Student: The target is the bacterial large ribosomal subunit protein uL29.

Target sequence: MKAKEIRELSAEELEVKLVELKKDLFNLRLQHATNQLDNPTRIADVKRDIARVNTILRERQLAEKA

Starting nanobody, numbered sequentially: QVQLVETGGGLVQPGGSLRLSCTASGFTGIVYRMRWVRQAPGKGLEWLSGIWVLTGVTTYADSVKGRFTISRDNAKNTLYLQMNSLQPDDTAVYFCAAKKLIIDSSTGRIRAVDYWGQGTQVTVSS

Co-folded model of the target and the binder:
């Protein structure tokens, strides 16, 4: 996902997206460890998306109370 | 059904410390944020500190910054408030609160629901 697309999501939508991405990463790592992952670049792509979503969420959260 | 249970309250002398715990049970889905709020006798609710669960970002009210520390143990689904340098003004009922995100399966819409514990009494007195 591009940063522009991520910034169009609401904070709530980003939280949901982050949970989904972390779940995807866990499943991909399990597939890799068991030799079931055909395309290892999927792990890198998901990690990049997690980092982008986390950065934007933290930016918004530091501007408001929890 | 979601439940929040606070423990660790009690009587402490001025300058003392307490650690409050809030154990969450029955949570399915996404816990968005958790926070501590207190109510002194005859006063309104005062927000103290919060944590955004997935990012780990913490925030504090100026009145407690430097004395109180919020933390969470994800494995135990437990929120903590470490309270140091307690003074009589800190006497209150301390509440744990959580905000959960719910995805409506029929519309895909996301809504937030608030949950509150019943509170634990903290009394700071000689």
């Amino acid at each position: 996902m591009k940063a522009k697309e991520i910034r169009e999501l609401s904070a709530e939508e980003l939280e949901v997206k982050l949970v989904e991405l972390k779940k995807d990463l866990f499943n991909l790592r399990l597939q890799h460890a068991t030799n079931q992952l055909d395309n290892p670049t999927r792990i890198a792509d998901v990690k990049r998306d997690i980092a982008r979503v986390n950065t934007i969420l933290r930016e918004r959260q530091l501007a408001e109370k929890a | 059904q979601v439940q929040l249970v606070e423990t660790g309250g009690g009587l402490v002398q001025p300058g003392g410390s307490l650690r409050l715990s809030c154990t969450a049970s029955g949570f399915t889905g996404i816990v968005y944020r958790m926070r501590w709020v207190r109510q002194a006798p005859g006063k309104g609710l005062e927000w103290l500190s919060g944590i955004w669960v997935l990012t780990g970002v913490t925030t504090y009210a100026d009145s407690v910054k430097g004395r109180f520390t919020i933390s969470r143990d994800n494995a135990k689904n437990t929120l903590y408030l470490q309270m140091n340098s307690l003074q009589p003004d800190d006497t209150a009922v301390y509440f744990c609160a959580a905000k959960k995100l719910i995805i409506d399966s029929s519309t895909g819409r996301i809504r937030a629901v608030d949950y509150w514990g019943q509170g634990t009494q903290v009394t700071v007195s000689s």

Tutor: All structures and effects here are computed predictions, assessed at the binding interface rather than measured.

Student: What does R33S in the binder's CDR1 do?

Tutor: It is computed to be favorable, so this variant becomes the template, the best design so far and the base for further edits. Serine keeps arginine's contact with target A66. Binder R35 now reaches A66 too, and binder W52 gains a hydrogen bond to the backbone of target Q61. Binder L54 loses target V19, and binder T59 loses its hydrogen bond to A66. The smaller side chain may let the target's tail settle differently.

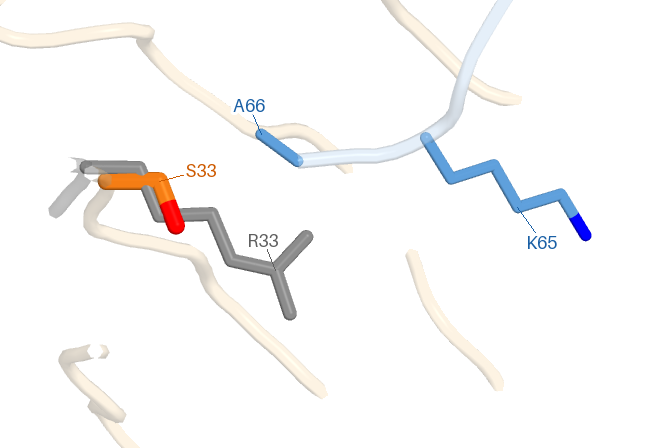
R33S beside target K65 and A66, with the old side chain gray, the new one orange and target residues blue. In every panel, a dashed line is a polar contact in that particular model; the text counts only contacts that most of the models share.

Student: What about I51M in CDR2 with I110W in CDR3?

Tutor: The pair is predicted to be tolerated, with no real gain, so the template stays. Either residue at 51 only grazes target A66. Tryptophan at 110 keeps target V16 but gives up E12 and E13, while binder Y32 picks up target A11.

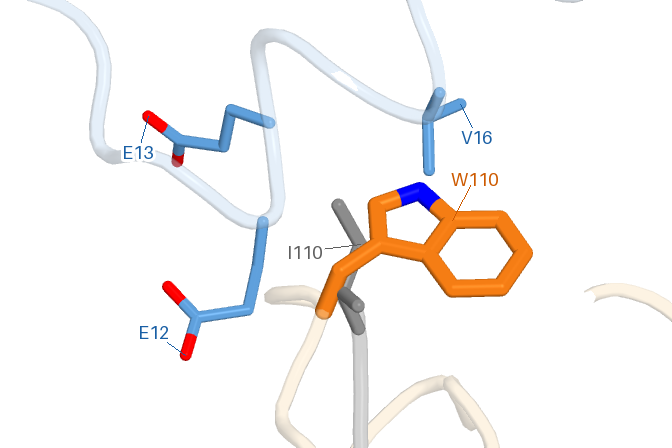
I110W with target E12, E13 and V16.

Student: And Y32S in CDR1 with W52S in CDR2?

Tutor: That is predicted to be severely damaging, and the binder can no longer be placed reliably. In the template, Y32 rests against target E12 and E15, while binder W52 spans target Q61, E64, K65 and A66. Serine probably cannot replace a broad aromatic surface, but this variant alone cannot say which loss matters.

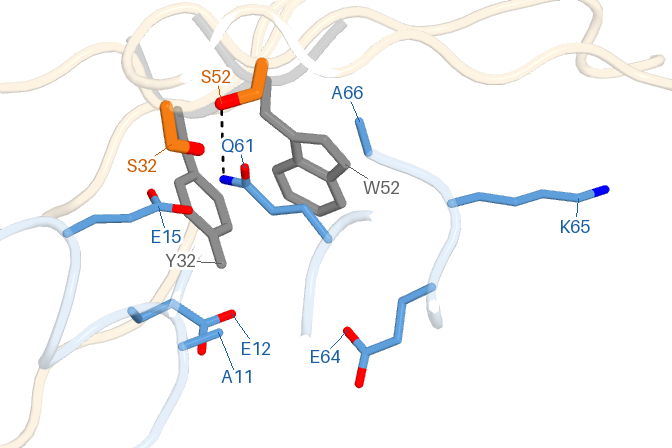
W52S and Y32S with target residues including E12, E15, Q61 and K65.

Student: How do L54P and T59S, both in CDR2, fare?

Tutor: They are computed to be strongly unfavorable, with no dependable binding geometry. Binder L54 lies against target E15 and L18 in the template, whereas T59 only brushes the target's C-terminal end. Proline restricts the backbone and could distort the loop, though the edits are not separated.

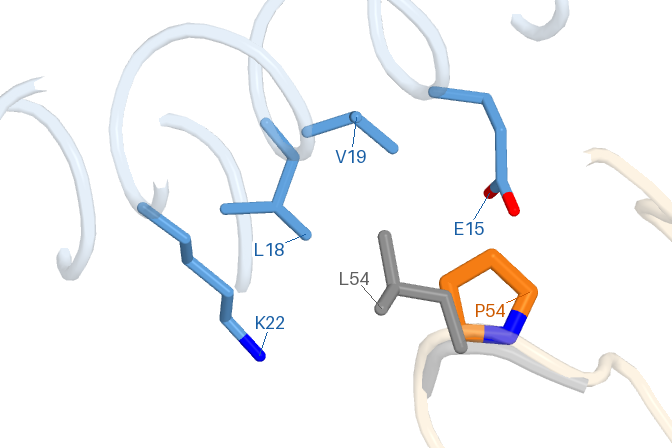
L54P, laid onto the template's pose, with target E15, L18, V19 and K22.

Student: What happens with L101Y in CDR3?

Tutor: This edit is predicted to be highly damaging. Leucine sits against target E12 and E15, and with tyrosine no convincing complex emerges. A rigid ring may fit poorly against this part of the helix.

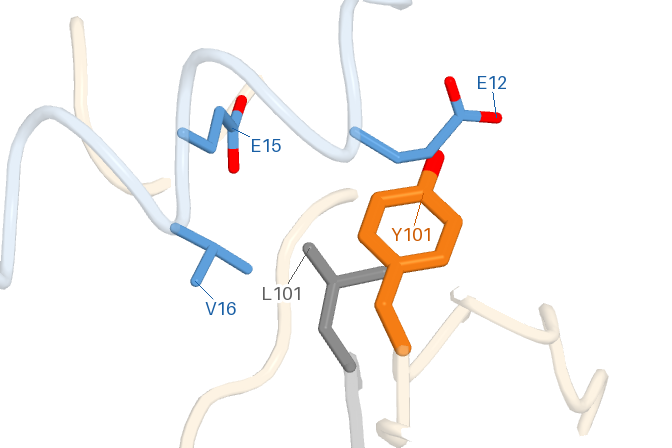
L101Y with target E12, E15 and V16.

Student: What about I30L in CDR1 with L54K?

Tutor: The combination is computed to be very unfavorable, leaving the binder's placement uncertain. The template's I30 covers target V16 and V19, and its L54 meets target E15 and L18. Lysine might seem suited to E15, but it also brings charge to a partly hydrophobic patch. The altered branching at 30 could contribute as well.

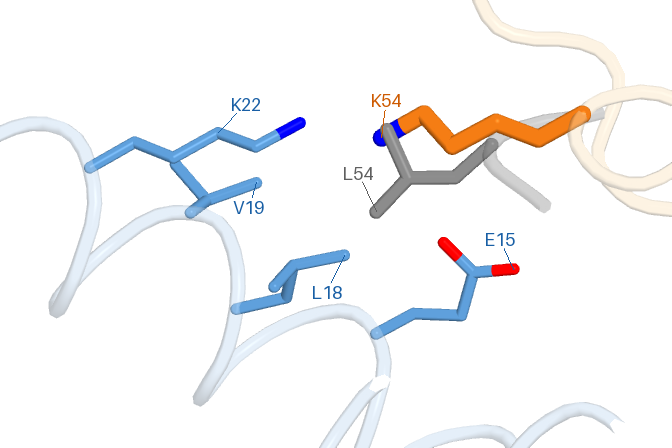
L54K with target E15, L18, V19 and K22.

Student: And L101K?

Tutor: It is predicted to be severely damaging. Leucine's packing against target E12 and E15 gives way to no reliable arrangement, despite the complementary charge. Glutamates also have nonpolar methylene groups, and a compact hydrophobic side chain may cover those better than lysine or tyrosine does.

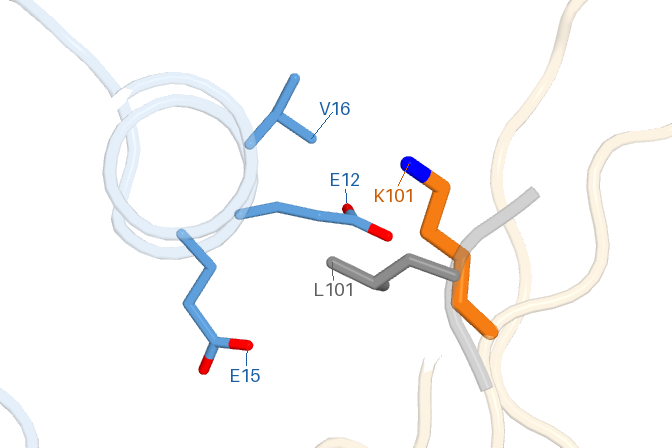
L101K with target E12, E15 and V16.

Student: What does Y32S do alongside I103V in CDR3?

Tutor: This variant is predicted to be strongly advantageous and becomes the template. Serine trades tyrosine's packing on target E12 and E15 for a hydrogen bond to E15, while valine at 103 keeps target V16. Binder K99 gains a salt bridge to target E12, perhaps because removing the ring makes room. Binder L54 shifts from target L18 to V19, and binder T55 loses its packing against target Q61.

Neither edit earns the credit alone, but the result points to W52S as the likelier culprit in the earlier pairing with Y32S.

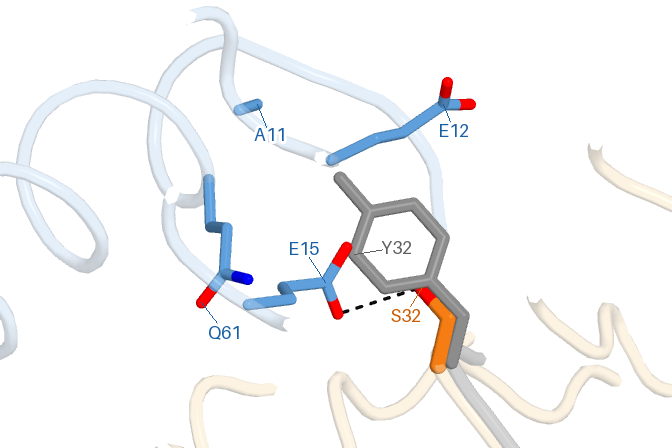
Y32S with target A11, E12, E15 and Q61.

Student: How about T59V with L101H?

Tutor: That pair is computed to be unfavorable. Valine at 59 packs against target K65, which threonine only skims, and histidine keeps target E12 and E15 while adding a hydrogen bond to E15. However, binder K99 loses its salt bridge to E12, which may outweigh those gains.

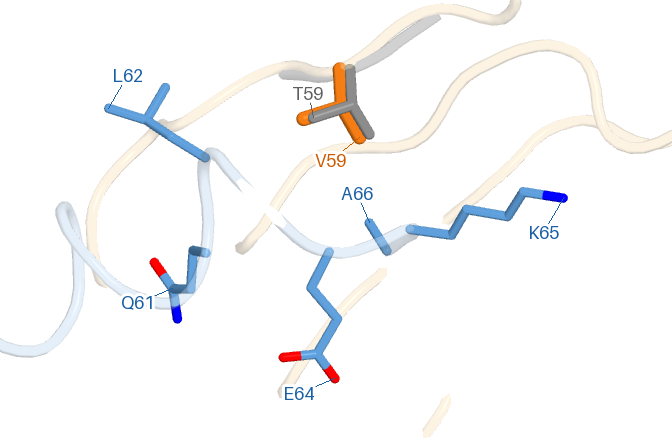
T59V with target Q61, L62, E64, K65 and A66.

Student: And I30E with V57Y in CDR2?

Tutor: Together they are predicted to be highly damaging. Glutamate at 30 loses target V16 and scarcely reaches V19, as might be expected of a charge facing valines. Tyrosine at 57 keeps target R58 and L62 but loses Q61. Nearby, binder T55 loses its backbone hydrogen bond to target R58, binder W52 loses target K65, and binder L54 exchanges target E15 for L18. Either edit could be responsible.

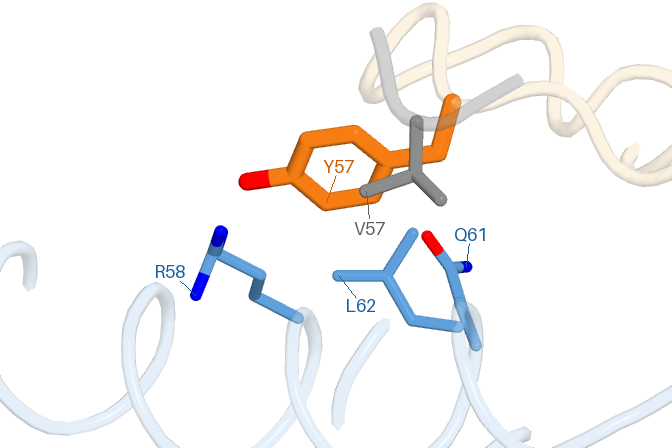
V57Y with target R58, Q61 and L62.

Student: What do S32R and L54N do?

Tutor: They are computed to be strongly unfavorable. Arginine replaces serine's hydrogen bond with salt bridges to target E12 and E15, but binder K99 loses its own bridge. Asparagine hydrogen-bonds to target Q61, against which binder T55 packs again, yet leucine's contacts with target E15 and V19 disappear. The new polar contacts apparently cannot repay what they displace.

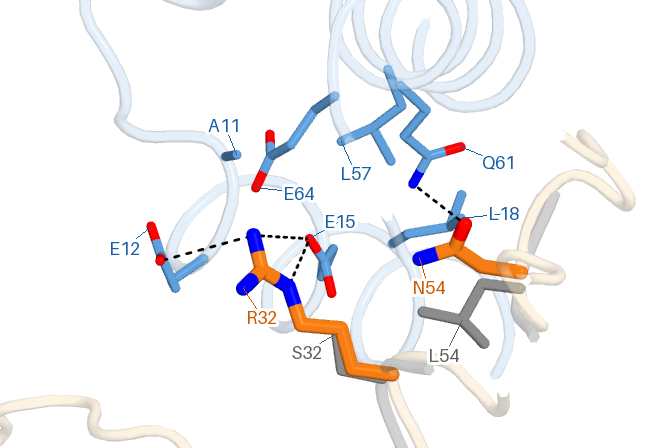
L54N and S32R with target residues including E12, E15, L18 and Q61.

Student: What about W52L?

Tutor: This edit is predicted to be severely damaging, with no trustworthy placement of the binder. Tryptophan lies across target Q61, K65 and A66 and hydrogen-bonds to the Q61 backbone. Leucine has neither the broad ring nor a side-chain donor, so hydrophobicity alone seems insufficient.

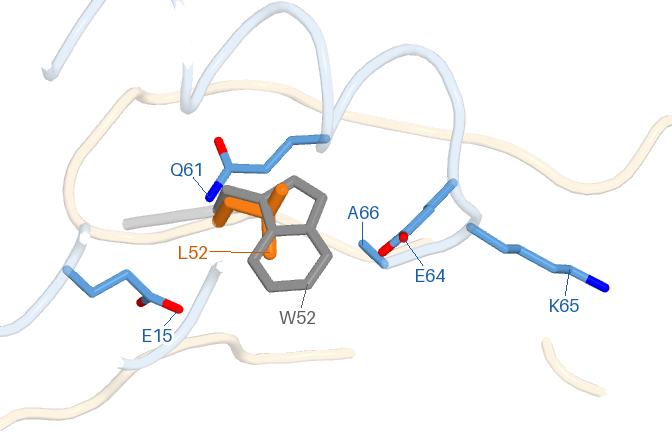
W52L with target E15, Q61, E64, K65 and A66.

Student: And W52S with I110R?

Tutor: The variant is computed to be very unfavorable, and its complex cannot be modelled with confidence. It removes the same tryptophan, along with the isoleucine that covers target E12, E13 and V16. Given W52L, losing the ring could be explanation enough, so we learn little about arginine at 110.

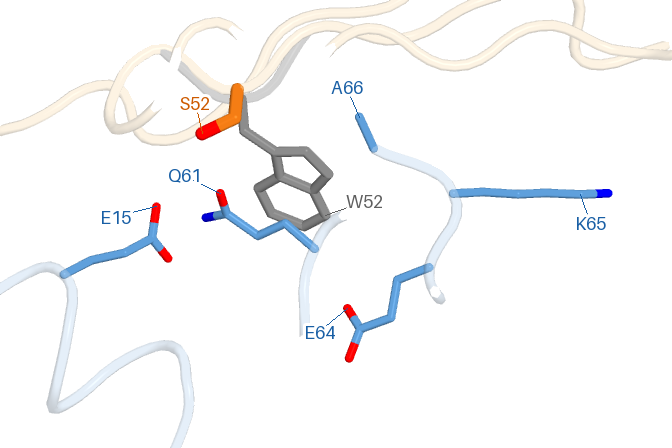
W52S, laid onto the template's pose, with target E15, Q61, E64, K65 and A66.

Student: How do S32H and I110Y fare?

Tutor: They are predicted to be highly damaging. Histidine keeps the hydrogen bond to target E15 and packs against it, but tyrosine holds only target V16, losing E12 and E13. Binder K99 loses its salt bridge and binder V103 loses V16, although binder L54 and T55 gain packing on target L18 and Q61, respectively. Since tryptophan at 110 is tolerated in an earlier template, bulk there is not a sufficient explanation.

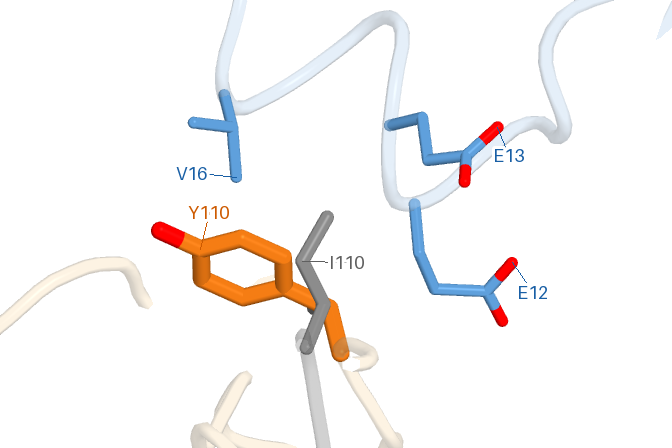
I110Y with target E12, E13 and V16.

Student: What about I51T with K100E in CDR3?

Tutor: This pair is computed to be favorable, and both edits enter the template. Position 51 still only grazes target A66, and neither lysine nor glutamate at 100 touches the target consistently. The contacts do not explain the gain.

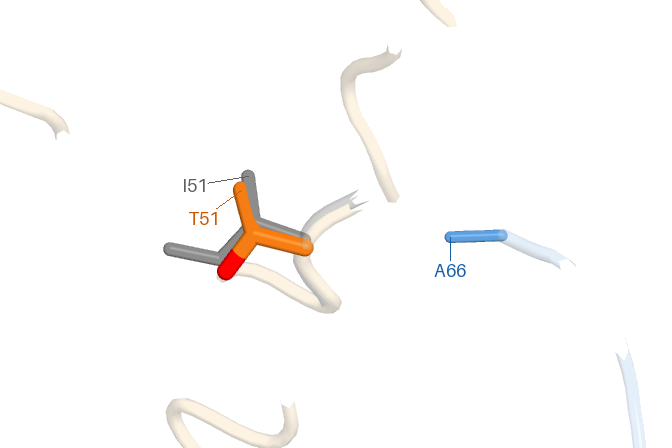
I51T with target A66.

Student: And S32T with L54W?

Tutor: That variant is predicted to be damaging. Threonine preserves the hydrogen bond to target E15. Tryptophan keeps target E15 and V19, adding packing and a backbone hydrogen bond with K22. Elsewhere, binder K99 loses its salt bridge, binder R35 its hydrogen bond to target A66, and binder W52 its contact with target K65. The larger side chains may shift the binder enough to cost more than they add.

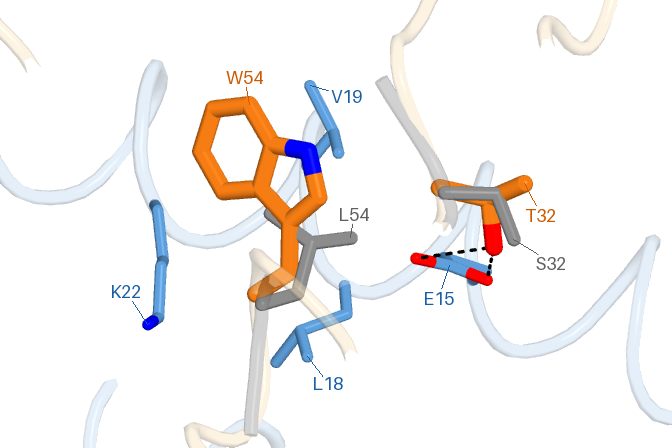
L54W and S32T with target E15, L18, V19 and K22.

Student: What does G56F in CDR2 do?

Tutor: It is predicted to be tolerated but brings no advantage, so the template keeps glycine. Both residues hardly reach target R58, suggesting that the ring finds no useful surface. Binder W52 loses target K65, apparently at little cost.

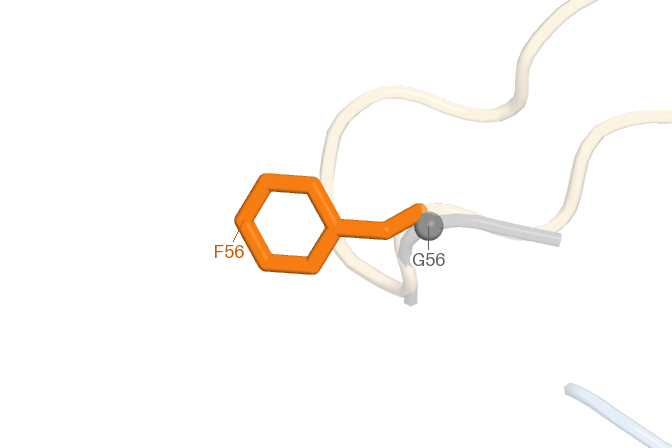
G56F, with no target residue close enough to be drawn.

Student: Which design is best overall?

Tutor: The template carrying Y32S, R33S, I51T, K100E and I103V, which is computed to be far more favorable than the start and has a confidently predicted interface.

Final sequence: QVQLVETGGGLVQPGGSLRLSCTASGFTGIVSSMRWVRQAPGKGLEWLSGTWVLTGVTTYADSVKGRFTISRDNAKNTLYLQMNSLQPDDTAVYFCAAKELIVDSSTGRIRAVDYWGQGTQVTVSS

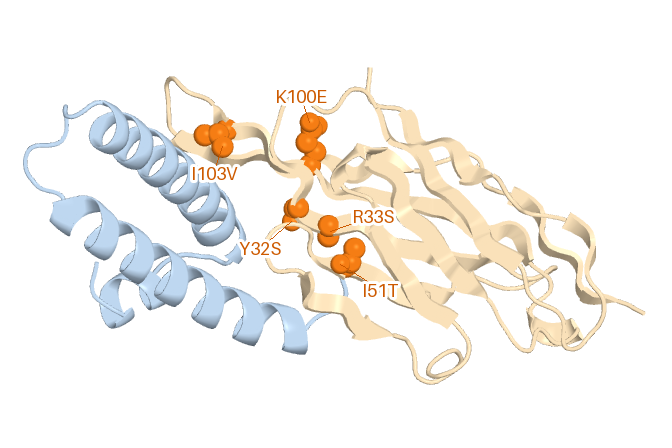
The whole final complex, with the target pale blue, the binder pale orange and side chains that differ from the start as orange spheres.

Student: What does this target want from a binder?

Tutor: Along the target helix from E12 to V19, the predictions favor aliphatic side chains. Binder I30, L54, V103 and I110 cover target V16 and V19 between them, and binder L101 lies against target E12 and E15. Beside these, the binder's small S32 hydrogen-bonds to E15 and its K99 forms a salt bridge with E12.

At the target's C-terminal end, they favor binder W52 spread over target Q61 and E64 to A66, with binder T55 and V57 against the helix around target R58. A small serine suits binder position 33, while binder R35 and framework W47 hydrogen-bond to the backbone of target A66.

The clearest things to avoid, because single edits show them, are leucine in place of binder W52 and tyrosine or lysine at 101. Paired edits also argue against a charge at 30, replacing L54 or enlarging S32. Overall, the predictions favor preserving this packing and the K99 salt bridge over adding contacts that displace them.